The target was a heavy-metal-associated domain-containing protein from Actinomycetes.

Target sequence: MCASCETGSAQTASAASESRQFSVAGMSCQPCATKVDTAVRAVAGVTDVRVDLSAGRITVAGNADENQIRAAVTDAGYRITTP

Starting minibinder: SIRRKITFYPAPPEGPPPPDYPDDVRAAVDAVEKKMGVPVSYAKMMFERKDGKASHTFRAIFADGRGVLLTAEGSDAEANSLSDAILAMADRLN

This is the structural model for those sequences.
Amino acid sequence: MCASCETGSAQTASAASESRQFSVAGMSCQPCATKVDTAVRAVAGVTDVRVDLSAGRITVAGNADENQIRAAVTDAGYRITTP
Amino acid sequence: SIRRKITFYPAPPEGPPPPDYPDDVRAAVDAVEKKMGVPVSYAKMMFERKDGKASHTFRAIFADGRGVLLTAEGSDAEANSLSDAILAMADRLN
Repeated sequence: MCASCETGSAQTASAASESRQFSVAGMSCQPCATKVDTAVRAVAGVTDVRVDLSAGRITVAGNADENQIRAAVTDAGYRITTP
Repeated sequence: SIRRKITFYPAPPEGPPPPDYPDDVRAAVDAVEKKMGVPVSYAKMMFERKDGKASHTFRAIFADGRGVLLTAEGSDAEANSLSDAILAMADRLN
């Protein structure tokens, strides 16, 4: 992989995205976290969801499409605030 | 039907506390601070569901180098009650 990359930069796409973190505004309580978790789990490719209420962040495992995850959160009524 | 577990452990402080905790997190922090008599320097509250079960964890690190982990686990139907179970455990720390 690195040898075919013109000596020194080809591993820009080591995107084994086994989990990704998203910042979600507005999750202040347990029912909010449950709602976001349910919505994100419905996206194809999601294998696990963890909600960090203290940080306002979710961790999504699997190879689901990021835009679909963002749409699911928005449709649940919450705002994603970081890439 | 909700399974509860309390674990104490030595825990060096992990950094400054966030300026704002969400409502459920602040309630748990306030409860453990009241019972332990020592300020919390770090707190984390996690929610996860797997295989028809829901899990809720609260971890607090105190300014004196103690840590506590409160875990509540139940069914998907009990998912919205797990935070109340965490709070009840925090209110009964000794």

Every structure and binding outcome here was predicted by computer, and none was measured in an experiment.

The first mutant changed the binder's Ser55, a strand residue with no lasting target contact, to Thr. It was predicted to perform like the starting design, which remained the running best. Thr55 did not engage the target either.

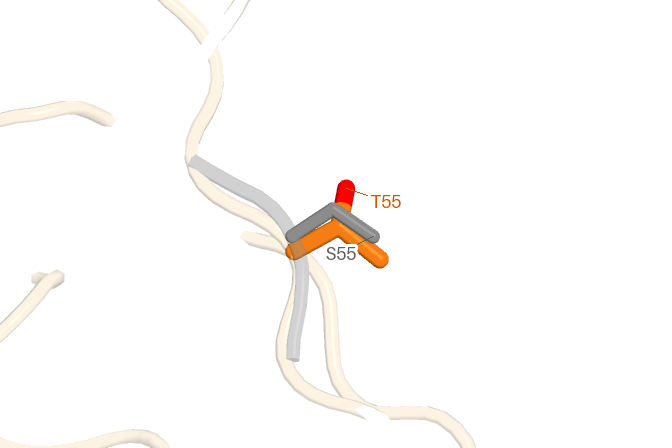
Ser55 to Thr, with the old side chain gray and the new one orange; target residues, blue in close-ups, are too distant to appear. Only one of the repeated predictions is pictured each time, with dashes for its possible hydrogen bonds; a bond that most other predictions lack is treated as absent in the text.

Ser83, in the binder's second helix, rested against the target's Gln30. With Ser83 to Leu, recognition was expected to continue essentially unaltered. Leucine met the same glutamine, apparently gaining nothing from its extra bulk.

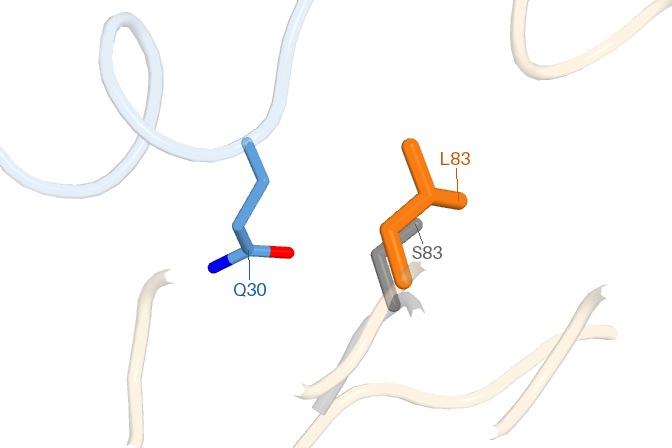
Ser83 to Leu beside the target's Gln30.

His56, on the binder's third strand, hydrogen-bonded to that same Gln30. His56 to Asn improved predicted binding, and the mutant became the running best. Asn56 kept the bond, so the smaller amide may simply have fitted its partner better than the ring had.

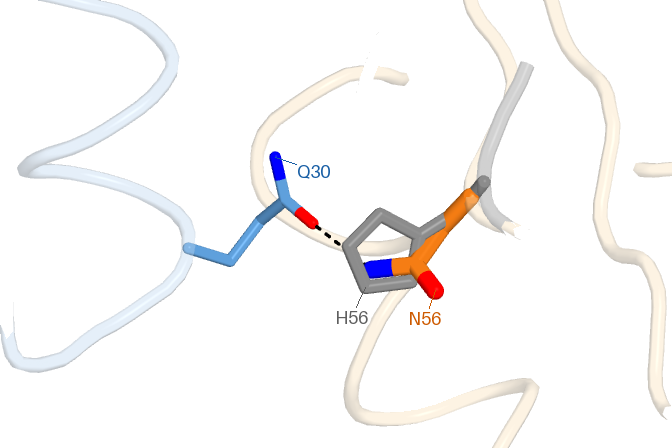
His56 to Asn with the target's Gln30.

The Thr7 to Glu mutant, built on that new background, altered a position on the binder's first strand with no steady target partner. It was modelled as neither stronger nor weaker. The added negative charge found no partner either.

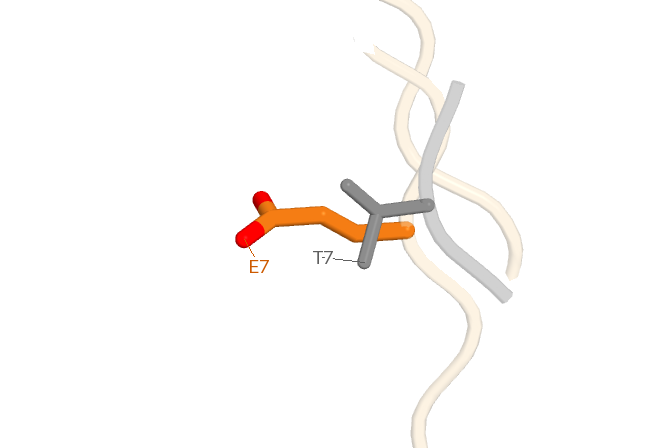
Thr7 to Glu, with no target residue in range.

Ala43, on the binder's second strand, only grazed the target's Ser54. Ala43 to Tyr was predicted to reduce affinity sharply. The tyrosine leaned on Ser54, but contacts shifted elsewhere: the binder's Asp24 lost its backbone hydrogen bond with target Ser28 and its contact with Cys29, while gaining a bond to Gln30.

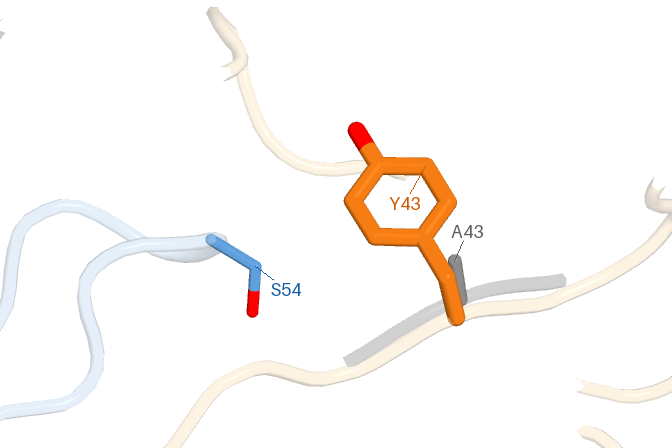
Ala43 to Tyr next to the target's Ser54.

Ala43 to Lys put a flexible, charged side chain at the same spot. This mutant also fell far below the running best in the predictions. Lysine hardly reached target Ser54, yet the same contacts rearranged, suggesting that a large residue here disturbed how the binder sat.

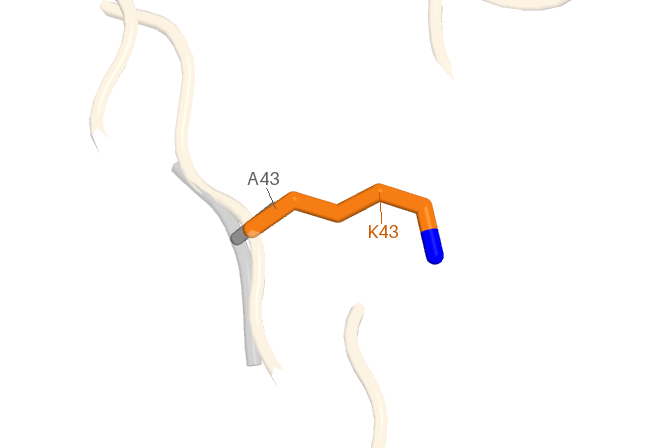
Ala43 to Lys, with no target residue near enough to draw.

The binder's Pro22, in a loop, lay against target Ser28 and Ser54. With Pro22 to Ser, recognition was expected to deteriorate. Serine still touched Ser28 but traded Ser54 for the target's Leu53. Proline restricts the backbone, and that stiffness may have held the loop in a useful shape.

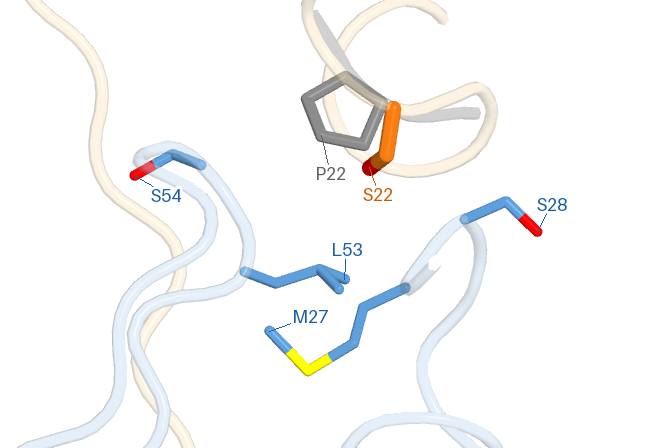
Pro22 to Ser among target residues Met27, Ser28, Leu53 and Ser54.

Asn80, in the binder's second helix, touched target Pro31 and Thr34 and hydrogen-bonded to the latter. Asn80 to Met impaired computed binding. Methionine kept both neighbours without the bond, while the binder's Arg49 lost its bond to target Thr38, and its Phe47 and Ser83 parted from target Gln30. A greasy chain perhaps suited this partly polar patch poorly.

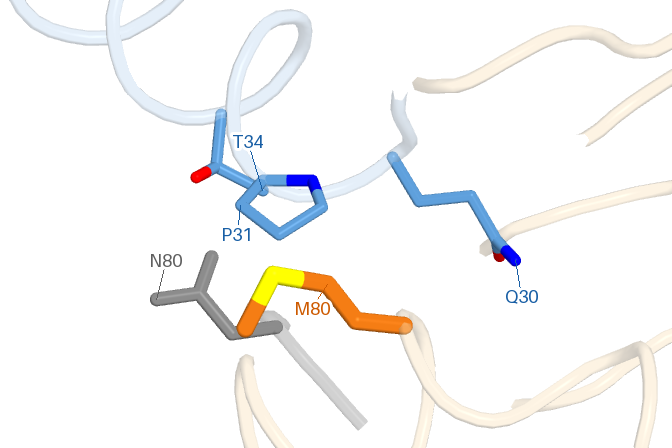
Asn80 to Met facing the target's Gln30, Pro31 and Thr34.

The Met46 to Arg mutant replaced a residue on the binder's second strand that lay across target Val51 and Asp52. It came out as the weaker binder in the model. Arginine gave up those contacts and sat near the target's Arg50, so lost packing and charge repulsion probably both contributed.

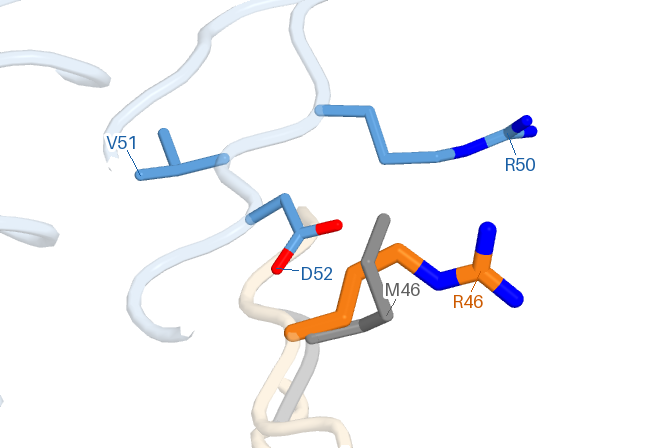
Met46 to Arg alongside the target's Arg50, Val51 and Asp52.

Next door, the binder's Phe47 nestled against Gln30, Ala33, Thr34 and Asp37 on the target's helix, and both touched Val51 and paired with its backbone. Phe47 to Trp was predicted to reduce affinity greatly. Tryptophan kept all but Gln30, yet other contacts shifted, with binder Met46 leaving target Val51 and binder Arg49 releasing target Thr38. The larger ring was probably too bulky.

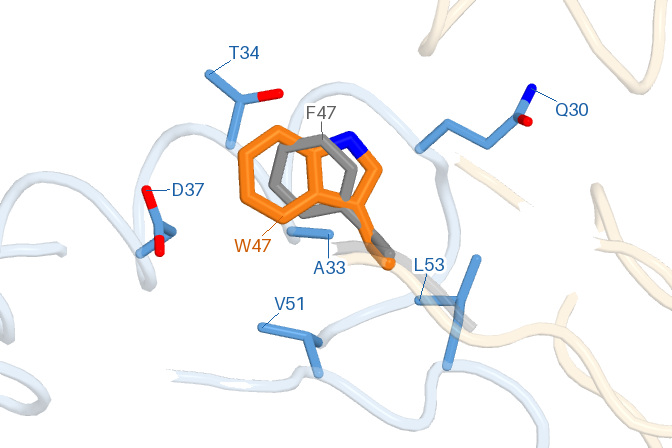
Phe47 to Trp amid target residues Gln30, Ala33, Thr34, Asp37, Val51 and Leu53.

Asn80 to Glu revisited the binder position beside target Pro31 and Thr34. In the predictions it performed like the running best, and asparagine stayed. Glutamate touched both residues but, like methionine, made no hydrogen bond to Thr34. Polarity therefore seemed to matter more than that particular bond.

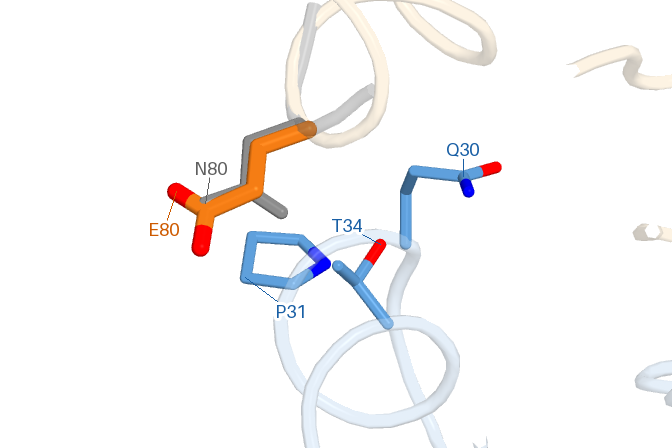
Asn80 to Glu with the target's Gln30, Pro31 and Thr34.

Pro22 to Thr again replaced the binder's loop contact with target Ser28 and Ser54. Recognition was expected to worsen. Threonine kept Ser28 and hydrogen-bonded to the backbone of target Leu53, but both it and the binder's Met45 lost their links to Ser54. The new bond apparently could not make up for proline's shape.

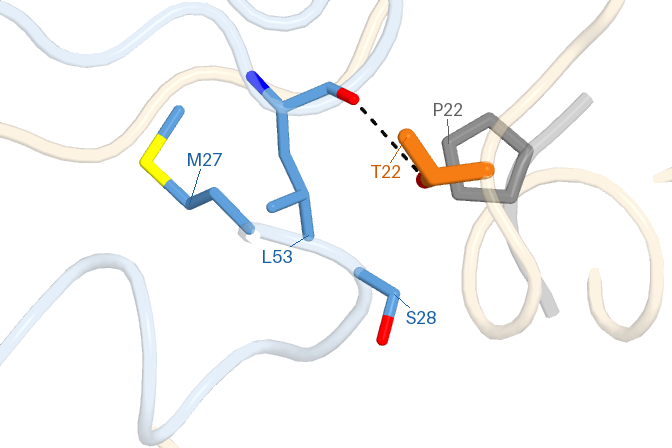
Pro22 to Thr near target Met27, Ser28 and Leu53, with the old binder laid onto the new pose.

Phe47 to Lys exchanged the binder's ring between the target's helix and Val51 for a charged chain. The swap severely impaired predicted binding. No reliable bound arrangement emerged, so new contacts could not be read, but lysine was presumably a poor substitute for a flat, hydrophobic surface.

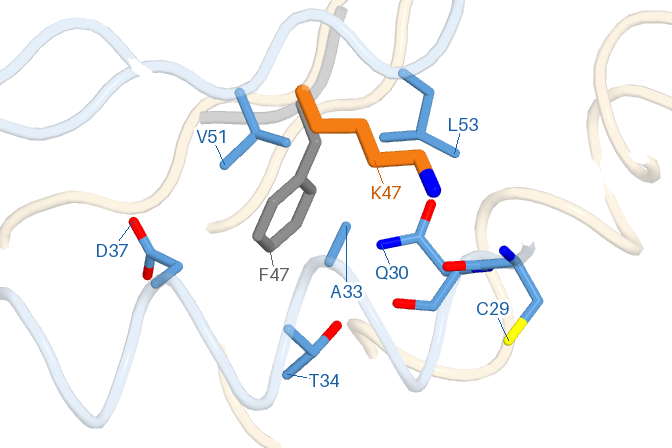
Phe47 to Lys laid onto the earlier design's pose, near target residues including Ala33, Thr34, Asp37 and Val51.

The binder's Arg49, on the second strand, formed a salt bridge with target Asp37 and hydrogen bonds with Thr38 and Arg41. The Arg49 to Gly mutant was modelled as a far weaker binder. Only the backbone bond to Arg41 survived, and binder Lys50 now touched that residue too. Losing the charge pair and the Thr38 bond likely explained much of the drop.

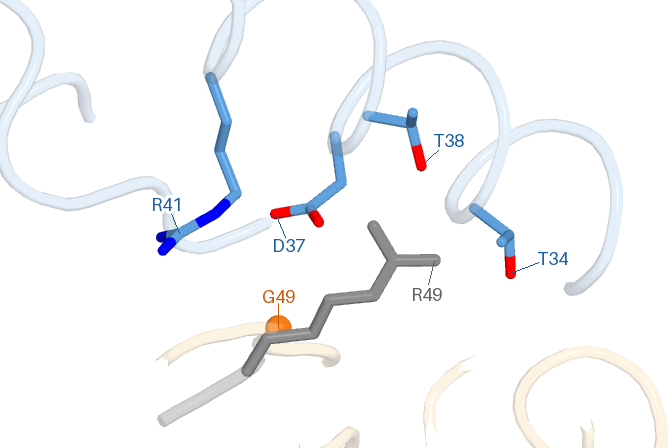
Arg49 to Gly opposite the target's Thr34, Asp37, Thr38 and Arg41.

Asp24, in the binder's first helix, touched target Cys29 and hydrogen-bonded to the backbones of Ser28 and Gln30. Asp24 to Ile was predicted to enhance affinity, and it joined Asn56 in the running best. Isoleucine settled against Ser28 and Cys29, although those bonds disappeared, as did one between binder Asp23 and target Ser28. Nonpolar packing may have suited this target loop better than a charge that is costly to pull out of water.

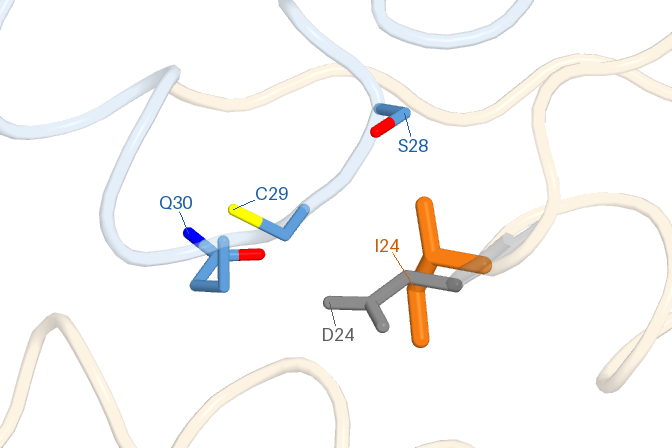
Asp24 to Ile beside the target's Ser28, Cys29 and Gln30.

Ile61, on the binder's third strand, made no persistent target contact. Ile61 to Val underperformed the new running best in the predictions. Valine made none either, so the contacts did not explain the loss; packing within the binder may have suffered.

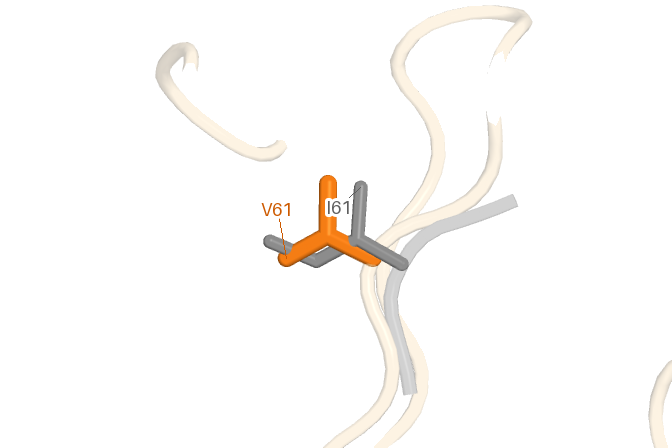
Ile61 to Val, with no target residue close enough to show.

Asn56 to Gln lengthened the binder's hydrogen-bonding partner for target Gln30 by one carbon. Recognition was expected to deteriorate steeply. The bond persisted, and binder Lys44 even gained a salt bridge with target Asp52, so the contacts offered no clear cause. Together with the histidine result, this suggested that the site preferred a compact side chain.

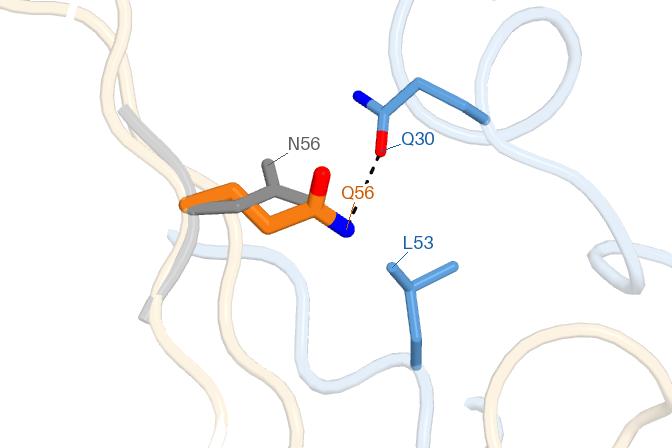
Asn56 to Gln with the target's Gln30 and Leu53.

Met46 to Ser shortened the binder side chain covering target Val51 and Asp52. The swap impaired modelled binding. Serine only brushed those residues and Leu53, and binder Glu48 slipped away from target Arg50. As with arginine, the loss of methionine's packing was a likely cause.

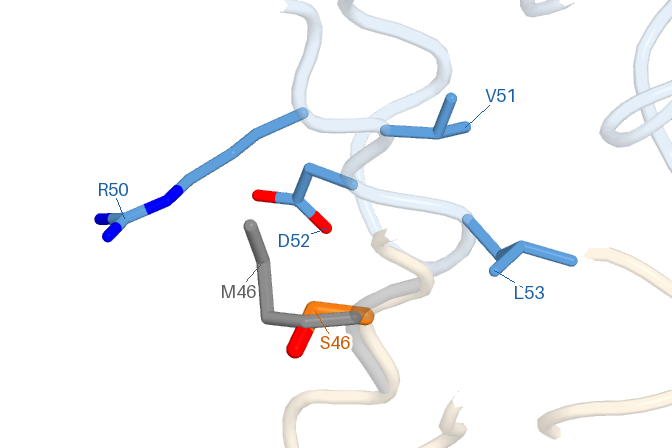
Met46 to Ser along the target's Arg50, Val51, Asp52 and Leu53.

The best design overall carried His56 to Asn and Asp24 to Ile. It was predicted to bind far better than the starting design, with a confidently modelled interface.

Final sequence: SIRRKITFYPAPPEGPPPPDYPDIVRAAVDAVEKKMGVPVSYAKMMFERKDGKASNTFRAIFADGRGVLLTAEGSDAEANSLSDAILAMADRLN

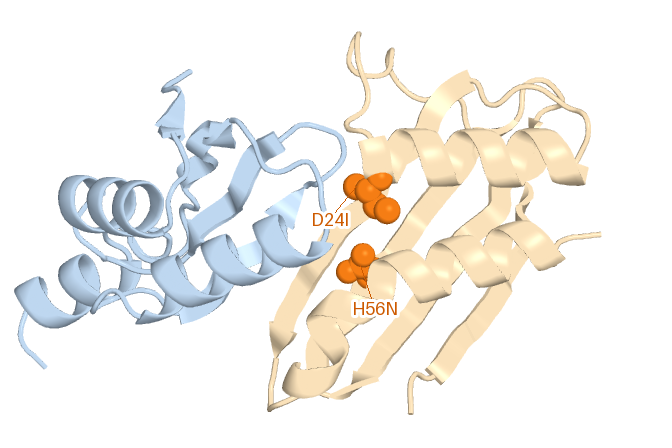
The final complex, with the target pale blue, the binder pale orange, and the swapped side chains Ile24 and Asn56 as orange spheres.

The predictions favored a binder whose second strand paired with the target's backbone, Met45 with target Leu53 and Phe47 with target Val51. Along that strand, they preferred methionine's long nonpolar chain at 46, a phenyl ring at 47 against the target's helix, and arginine at 49 reaching target Asp37 and Thr38. Around this core, they favored a rigid proline at binder position 22, hydrophobic isoleucine at 24 against target Ser28 and Cys29, a short amide at 56 for target Gln30, and a polar residue at 80.

The binder swaps they disfavored were large residues at 43, serine or threonine at 22, arginine or serine at 46, a bigger ring or a positive charge at 47, glycine at 49, a longer amide at 56 and methionine at 80. Even away from the interface, trimming Ile61 carried a predicted cost.